# Side-chain changes in an antibody Fv modelled against a Mortierellaceae arsenate reductase

The target was an arsenate reductase from Mortierellaceae, possibly a single domain of the protein. The site was mostly helical, with a few adjoining loop residues.

Target sequence: MKPPMITIYHNPRSAVSREALRLLKQASTHQVFRVDLVQNITESPTAAQVTAICGYLGKGVPERGARMLLVPEARMAHTVAQAIEAIQADPTFLKKPLLVNWVQSRAVIADPPYIVKDFVKGVGLKAGNQ

Starting Fv: VH: DVQLQESGPSLVKPSQTLSLTCSVTGDSVTSDAWSWIRKFPGNRLEYMGYVSRSGRTNYNPSLKSRISITRDTSKNQYYLDLNSVTTEDTATYYCANFYNDYWGQGTLVTVSA VL: DIVLTQSPATLSVTPGNSVSLSCRASQSVLNLLHWYQQKSHESPRLLIKYASERLSGIPSRFRGRGRGTRFRLSINSVETEDFGMYFCQQRFDFPRTFGGGTKLEIK

This is the structural model for those sequences.
């Protein structure tokens, strides 16, 4: 089995995002999981990925996830479709740092950064779950 | 409100570069993302690409490296350059905003020897 | 590229009758499907955004519905100014793509 992977959409110019990344990498040295670092500000999740992330962030309420996913400057976006188009129009509308565990269908905005510690709990544990 | 107007030559020779200007009034060229769309004879529409609010571009792969979309904030204009044209590039060219709710009038460009 | 297939290619209708135009996507586009009208020698005019939301100034006889891969545009009691071309457009994935169009013409 391949190690689980956590994707981080990172803003290198943000102190919050740099701290979140540091905590995530620190956890990956003690737990068996990989970090997929997305730090190119022009690289955005696809429409299918945004759809999934909205579901994850919103805990099954995708419109809540869409509002959580976007910076305040994109305030007119209330639906998943509007969030997809907002990010296409301007990739900087994606709120960062964003952590996604695609296998577990979980996502979080890691602001404040210590949220990373809760997000990684149990990630990379092998069979035996406890 | 927002108004868009295309300008440029109506006739271009094969192998040359097709260059068009879109003049934007009623809004700043930096406040939206801006598109080029063309309509071929026979009513087929093709989305050519756009320049984002940040100045980044996204181009239809069908045009590969032949297309360039740029803008000039001081003139409140944005531009289409399409290199190495052939007769198959004969079309009506439209500028439009990102959400395609504002369109220019269109300009017919014929590519002919 | 997401392919949009519009049918029929041509609709002939007497004013006062109602019509329905079809647009089918090769994969789900959620509700990121938009409808345009284009009359001869004019630029396209956006009628319906997000599958069902009429733009301001668009008559209520235009109604859109659908989600995923199957979409329809209905025109109740067609008026003479409604004749022309109708295109669907998806904005789910780049490049944005248009359907091949339906020509609405007088019978």

All structures were computed, and every verdict on binding came from a prediction about the interface, with nothing measured. The prefixes H: and L: mark the antibody's heavy and light chains, each numbered sequentially, and unprefixed residues belong to the target. Each design was built from and compared with the working design, the best obtained up to that point.

## The CDR loops around Glu85, Gln88 and Asp90

The first design combined H:Y99F + L:R91H + L:D93R. In the starting Fv, H:Tyr99 rested against Glu85, L:Arg91 formed a salt bridge with Glu85 and a backbone hydrogen bond to Gln88, and L:Asp93 grazed Ala47. Predicted affinity fell sharply, and the starting Fv was retained. No reliable pose emerged. Histidine is shorter than arginine and mostly neutral, so loss of the salt bridge was a plausible cause, although the three changes could not be separated.

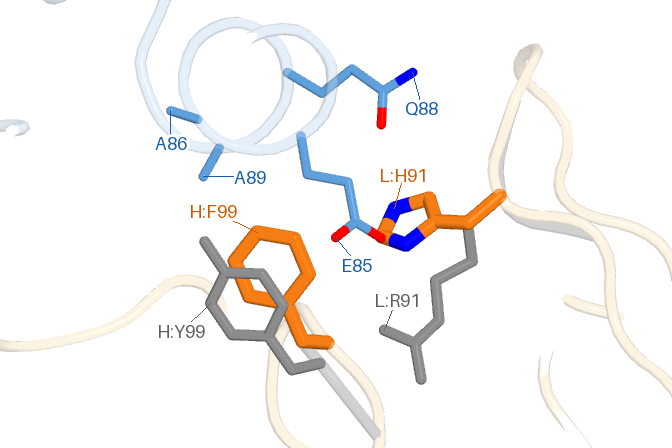
H:Y99F + L:R91H overlaid on the earlier pose near Glu85 and Gln88, with old side chains in gray, new ones in orange and target residues in blue. Each close-up shows one of several predicted models, with close polar atoms joined by dashes; only those that persist from model to model count as bonds in the text.

In H:R53F + L:F92W + L:F94P, the outgoing H:Arg53 lay against Phe93, L:Phe92 contacted Ala47 and Ile84 with a backbone hydrogen bond to Gln88, and L:Phe94 had no consistent partner. The combination was predicted to boost binding and became the working design. H:Phe53 covered Ala89, Asp90 and Phe93 and made a backbone hydrogen bond to Asp90, which also gained hydrogen bonds from H:Ser52 and H:Ser54. L:Trp92 kept its predecessor's contacts and added Ala48, L:Pro94 brushed Gln88, and H:Arg56 lost contact with Thr42. Broader nonpolar coverage and a better-anchored Asp90 probably helped, but no single change could be credited.

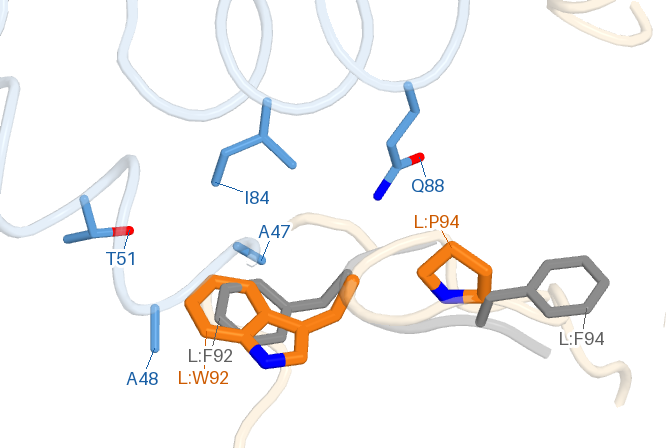
L:F92W + L:F94P beside Ala47, Ala48, Thr51, Ile84 and Gln88.

Next came H:Y50D + H:R56P + H:Y99W. H:Tyr50 contacted Gln88 and hydrogen-bonded to its backbone, H:Arg56 lay on Ile41, and H:Tyr99 now only skimmed Glu85, Ala86 and Ala89. This design was predicted to impair binding severely and was discarded. The complex could not be placed with confidence. Aspartate may have lacked the reach to replace the tyrosine, proline may have distorted CDR-H2, or tryptophan may have crowded the helix.

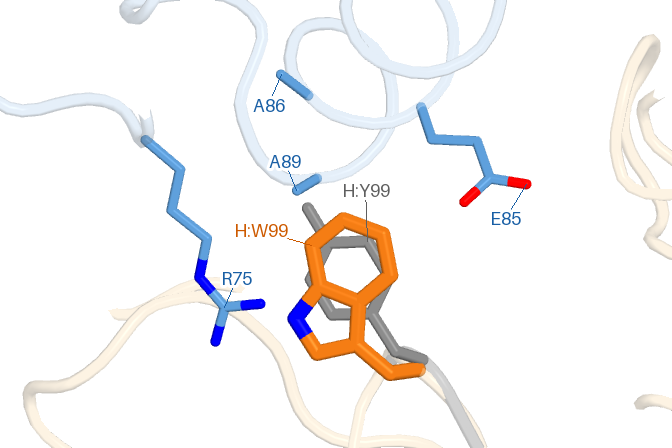
H:Y99W superimposed on the earlier pose, with Arg75, Glu85, Ala86 and Ala89.

H:Y99V, made alone, replaced the same lightly engaged tyrosine with a small branched residue. Predicted affinity rose, and the change was carried forward. H:Val99 had no persistent target contact, so new interactions did not explain the gain. A ring at this position may have been a slight obstruction, an idea compatible with the phenylalanine and tryptophan designs, though both carried other changes.

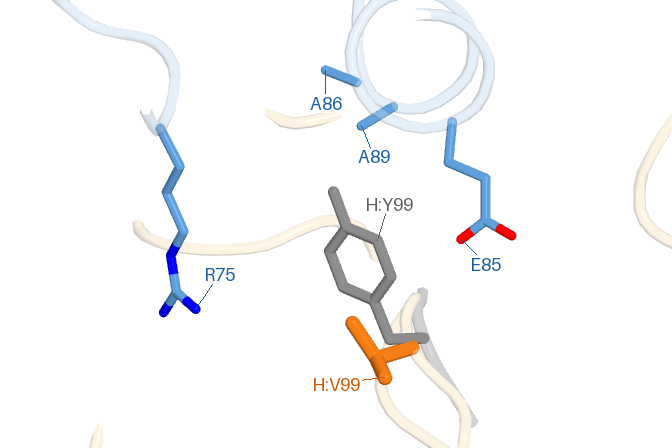
H:Y99V near Arg75, Glu85, Ala86 and Ala89.

## Glu85 and its neighbours

H:S52L + L:L30N + L:R91K altered three loops. H:Ser52 sat against Asp90 and hydrogen-bonded to it, L:Leu30 lightly touched Thr51, Val80 and Ile84, and L:Arg91 engaged Glu85 and Gln88. The set was predicted to diminish binding greatly and was not kept. It yielded no dependable pose. Lysine preserves the positive charge but lacks arginine's flat, multi-donor group, and leucine cannot offer a side-chain hydrogen bond to Asp90. Either loss could have mattered, as could the polar substitution at L:Leu30.

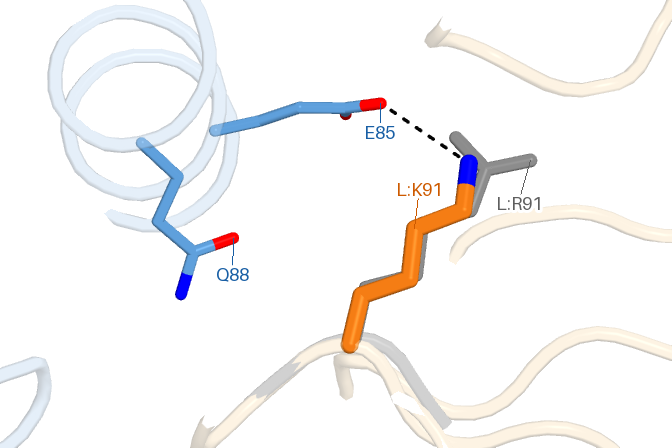
L:R91K with Glu85 and Gln88.

H:F98Y added a hydroxyl to the CDR-H3 ring that lay across Gln88 and Ala89. Predicted affinity dropped steeply, leaving the working design unchanged. H:Tyr98 hydrogen-bonded to the backbone of Glu85 and Ala89 and kept its Ala89 contact, while L:Pro94 settled against Gln88. However, the ring no longer packed against Gln88, and L:Arg91 lost its backbone hydrogen bond to that residue. Accommodating the hydroxyl apparently disturbed a close fit, at a cost the new hydrogen bonds did not repay.

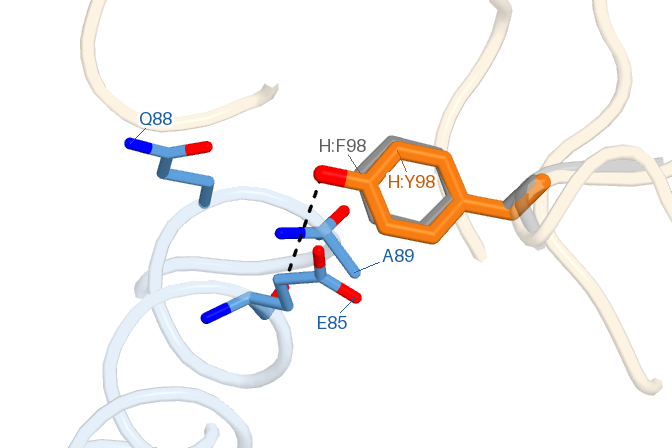
H:F98Y with Glu85, Gln88 and Ala89.

L:H34R placed a positive charge where the CDR-L1 histidine hydrogen-bonded to Glu85. It was predicted to impair binding and was set aside. L:Arg34 made only glancing contact with Glu85 and formed no salt bridge. The longer side chain probably could not direct its charged end at the carboxylate, which L:Arg91 already engaged.

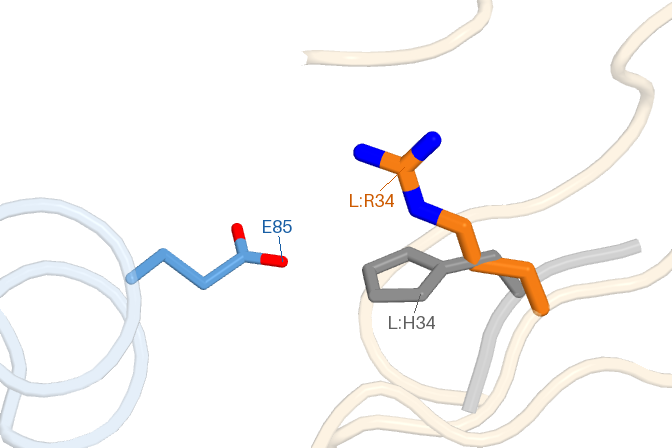
L:H34R next to Glu85.

L:Y50R introduced arginine in CDR-L2, where the tyrosine covered Ala81, Gln82 and Glu85 and hydrogen-bonded to Glu85. A large fall in predicted affinity followed, and the tyrosine was retained. No trustworthy pose was available for inspection. A rigid ring with a hydroxyl can cover a helix surface and donate a hydrogen bond at once, and a flexible cation was presumably a poor substitute despite the nearby acid.

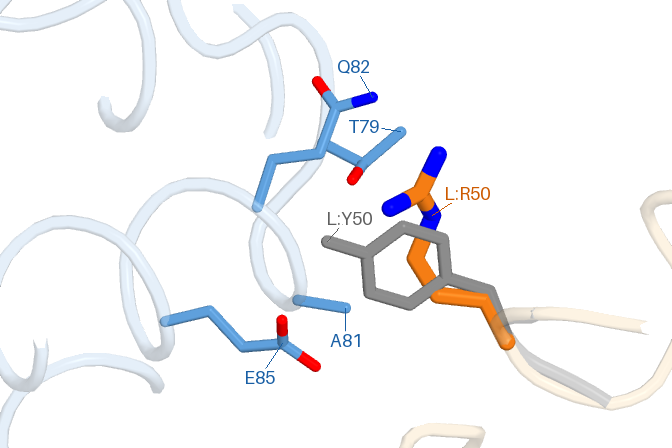
L:Y50R overlaid on the earlier pose, with Thr79, Ala81, Gln82 and Glu85.

## CDR-H2 and the surface around Asp90

H:F53L exchanged an aromatic side chain for an aliphatic one at the position that contacted Ala89, Asp90 and Phe93 and made a backbone hydrogen bond to Asp90. The exchange was predicted to diminish binding, so the phenylalanine stayed. H:Leu53 reached the same three residues, but its backbone hydrogen bond to Asp90 was absent, as was the hydrogen bond from H:Ser52. The ring may therefore have helped seat the loop where its polar groups could reach the aspartate.

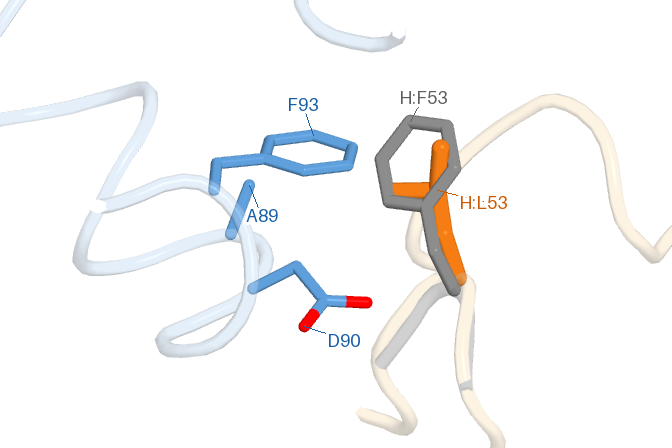
H:F53L against Ala89, Asp90 and Phe93.

Further along the loop, H:R56F replaced an arginine that lay against Ile41 and Thr42 without forming a salt bridge. This change was predicted to improve binding and entered the working design. H:Phe56 kept both contacts and added Pro91, and L:Pro94 came to rest on Gln88. An uncharged ring likely suited this largely nonpolar patch better, avoiding the cost of partly burying an unpaired charge.

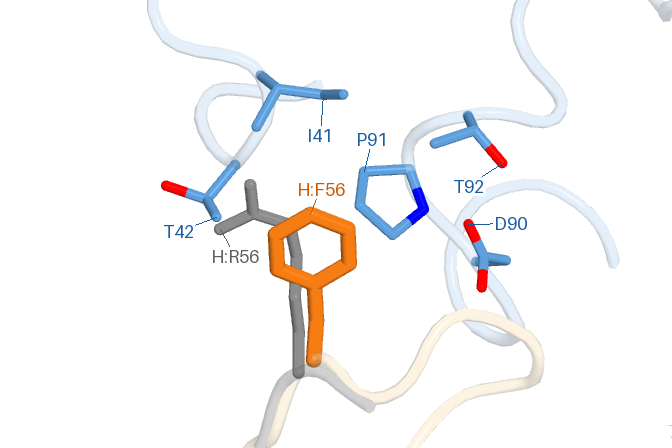
H:R56F among Ile41, Thr42, Asp90, Pro91 and Thr92.

## The helix from Ala81 to Ala89 and its exit

In H:S52L + H:F98D + L:N31D, the residues replaced were the serine bonded to Asp90, the phenylalanine on Gln88 and Ala89, and an asparagine at the fringe of Ala81. Predicted affinity fell heavily, and the design was dropped. The model found no convincing pose. Two new carboxylates faced a site already bearing Glu85 and Asp90, so repulsion may have compounded the loss of a ring and a hydrogen bond. H:S52L was never tested alone, and its share remained unknown.

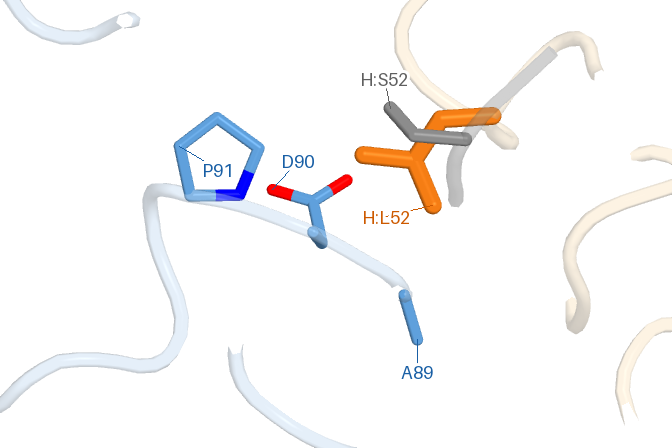
H:S52L superimposed on the earlier pose beside Ala89, Asp90 and Pro91.

H:F98L kept the side chain facing Gln88 and Ala89 nonpolar but made it smaller. It was predicted to impair binding markedly and was not adopted. H:Leu98 made no lasting target contact. H:Tyr50 moved its packing from Gln88 to Ala89, L:Leu32 lost contact with Glu85, and H:Phe56 picked up Thr92. Hydrophobicity alone seemed insufficient, with the ring's size and shape needed to keep neighbouring contacts in place.

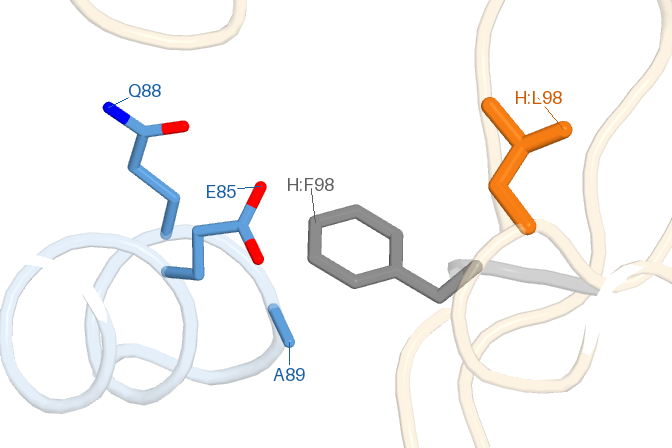
H:F98L with Glu85, Gln88 and Ala89.

H:F98N put a small polar amide in place of the same ring on Gln88 and Ala89. Here the fall in predicted affinity was also large, and H:Phe98 remained. The pose shifted, H:Asn98 had no stable partner, and H:Tyr50 no longer packed against Gln88. Together with the tyrosine and leucine results, this suggested a space that required a full aromatic ring without a polar tip.

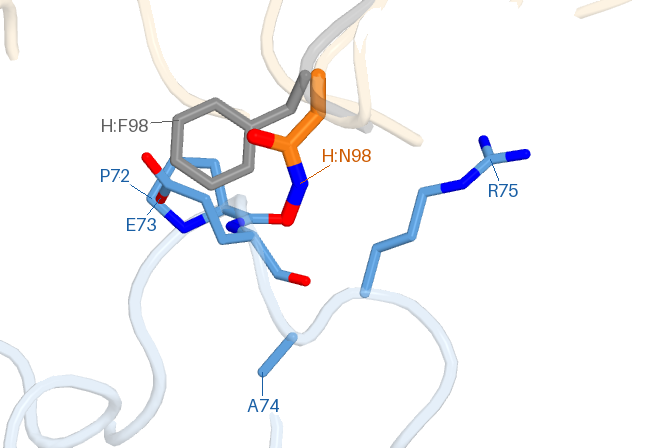
H:F98N, with the earlier binder laid onto the new pose, near Pro72, Glu73, Ala74 and Arg75.

L:N31G + L:L32A + L:Y50M reshaped the light-chain face. L:Asn31 grazed Ala81, L:Leu32 contacted Ala81, Ile84 and Glu85, and L:Tyr50 covered Ala81, Gln82 and Glu85 while hydrogen-bonding to the glutamate. The changes were predicted to diminish binding substantially and were not carried forward. No pose could be assigned reliably. Together they probably removed too much packing surface along with a hydrogen bond, though their individual effects were unresolved.

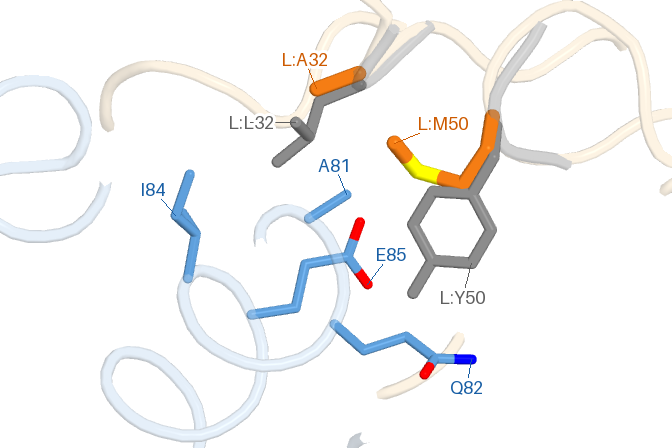
L:L32A + L:Y50M overlaid on the earlier pose, with Ala81, Gln82, Ile84 and Glu85.

## The interface as a whole

The best design carried H:R53F + H:R56F + H:Y99V + L:F92W + L:F94P. Its predicted affinity was far above that of the starting Fv, and its interface was modelled with confidence.

Final Fv: VH: DVQLQESGPSLVKPSQTLSLTCSVTGDSVTSDAWSWIRKFPGNRLEYMGYVSFSGFTNYNPSLKSRISITRDTSKNQYYLDLNSVTTEDTATYYCANFVNDYWGQGTLVTVSA VL: DIVLTQSPATLSVTPGNSVSLSCRASQSVLNLLHWYQQKSHESPRLLIKYASERLSGIPSRFRGRGRGTRFRLSINSVETEDFGMYFCQQRWDPPRTFGGGTKLEIK

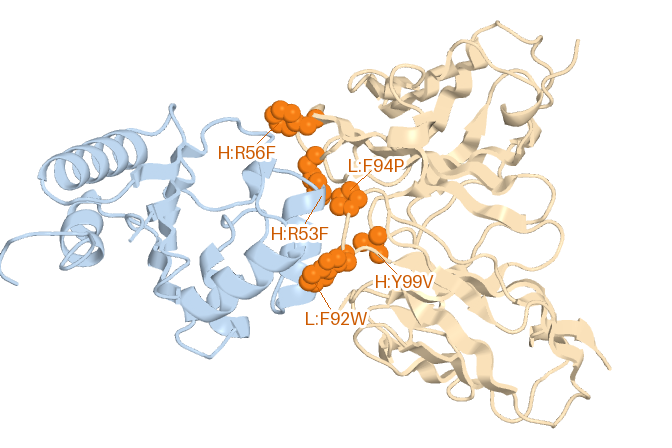
The whole final complex, with the target in pale blue, the binder in pale orange and side chains that differ from the start as orange spheres.

The predictions favored aromatic packing around precisely placed polar contacts. Glu85 was held by L:Arg91, L:His34 and L:Tyr50, with L:Leu32 packed alongside. Gln88 was hydrogen-bonded by H:Tyr50, L:Arg91 and L:Trp92, and Asp90 by the CDR-H2 stretch containing the small hydroxyl-bearing H:Ser52 and H:Ser54. Single changes supported phenylalanine at H:98 over Gln88 and Ala89, at H:53 against Phe93, and at H:56 over Ile41, Thr42 and Pro91. They also supported tyrosine at L:50, histidine at L:34 and the smaller valine at H:99. L:Trp92, covering Ala47, Ala48 and Ile84, and L:Pro94 were favored only as part of a combination.

The predictions argued against adding arginine at L:34 or L:50 merely because Glu85 was near, shrinking the ring at H:53, and making any of the tested replacements of H:Phe98. On weaker evidence from combined changes, they also disfavored replacing L:Arg91 or H:Ser52, trimming L:Leu32, and adding acidic residues opposite this already acidic site.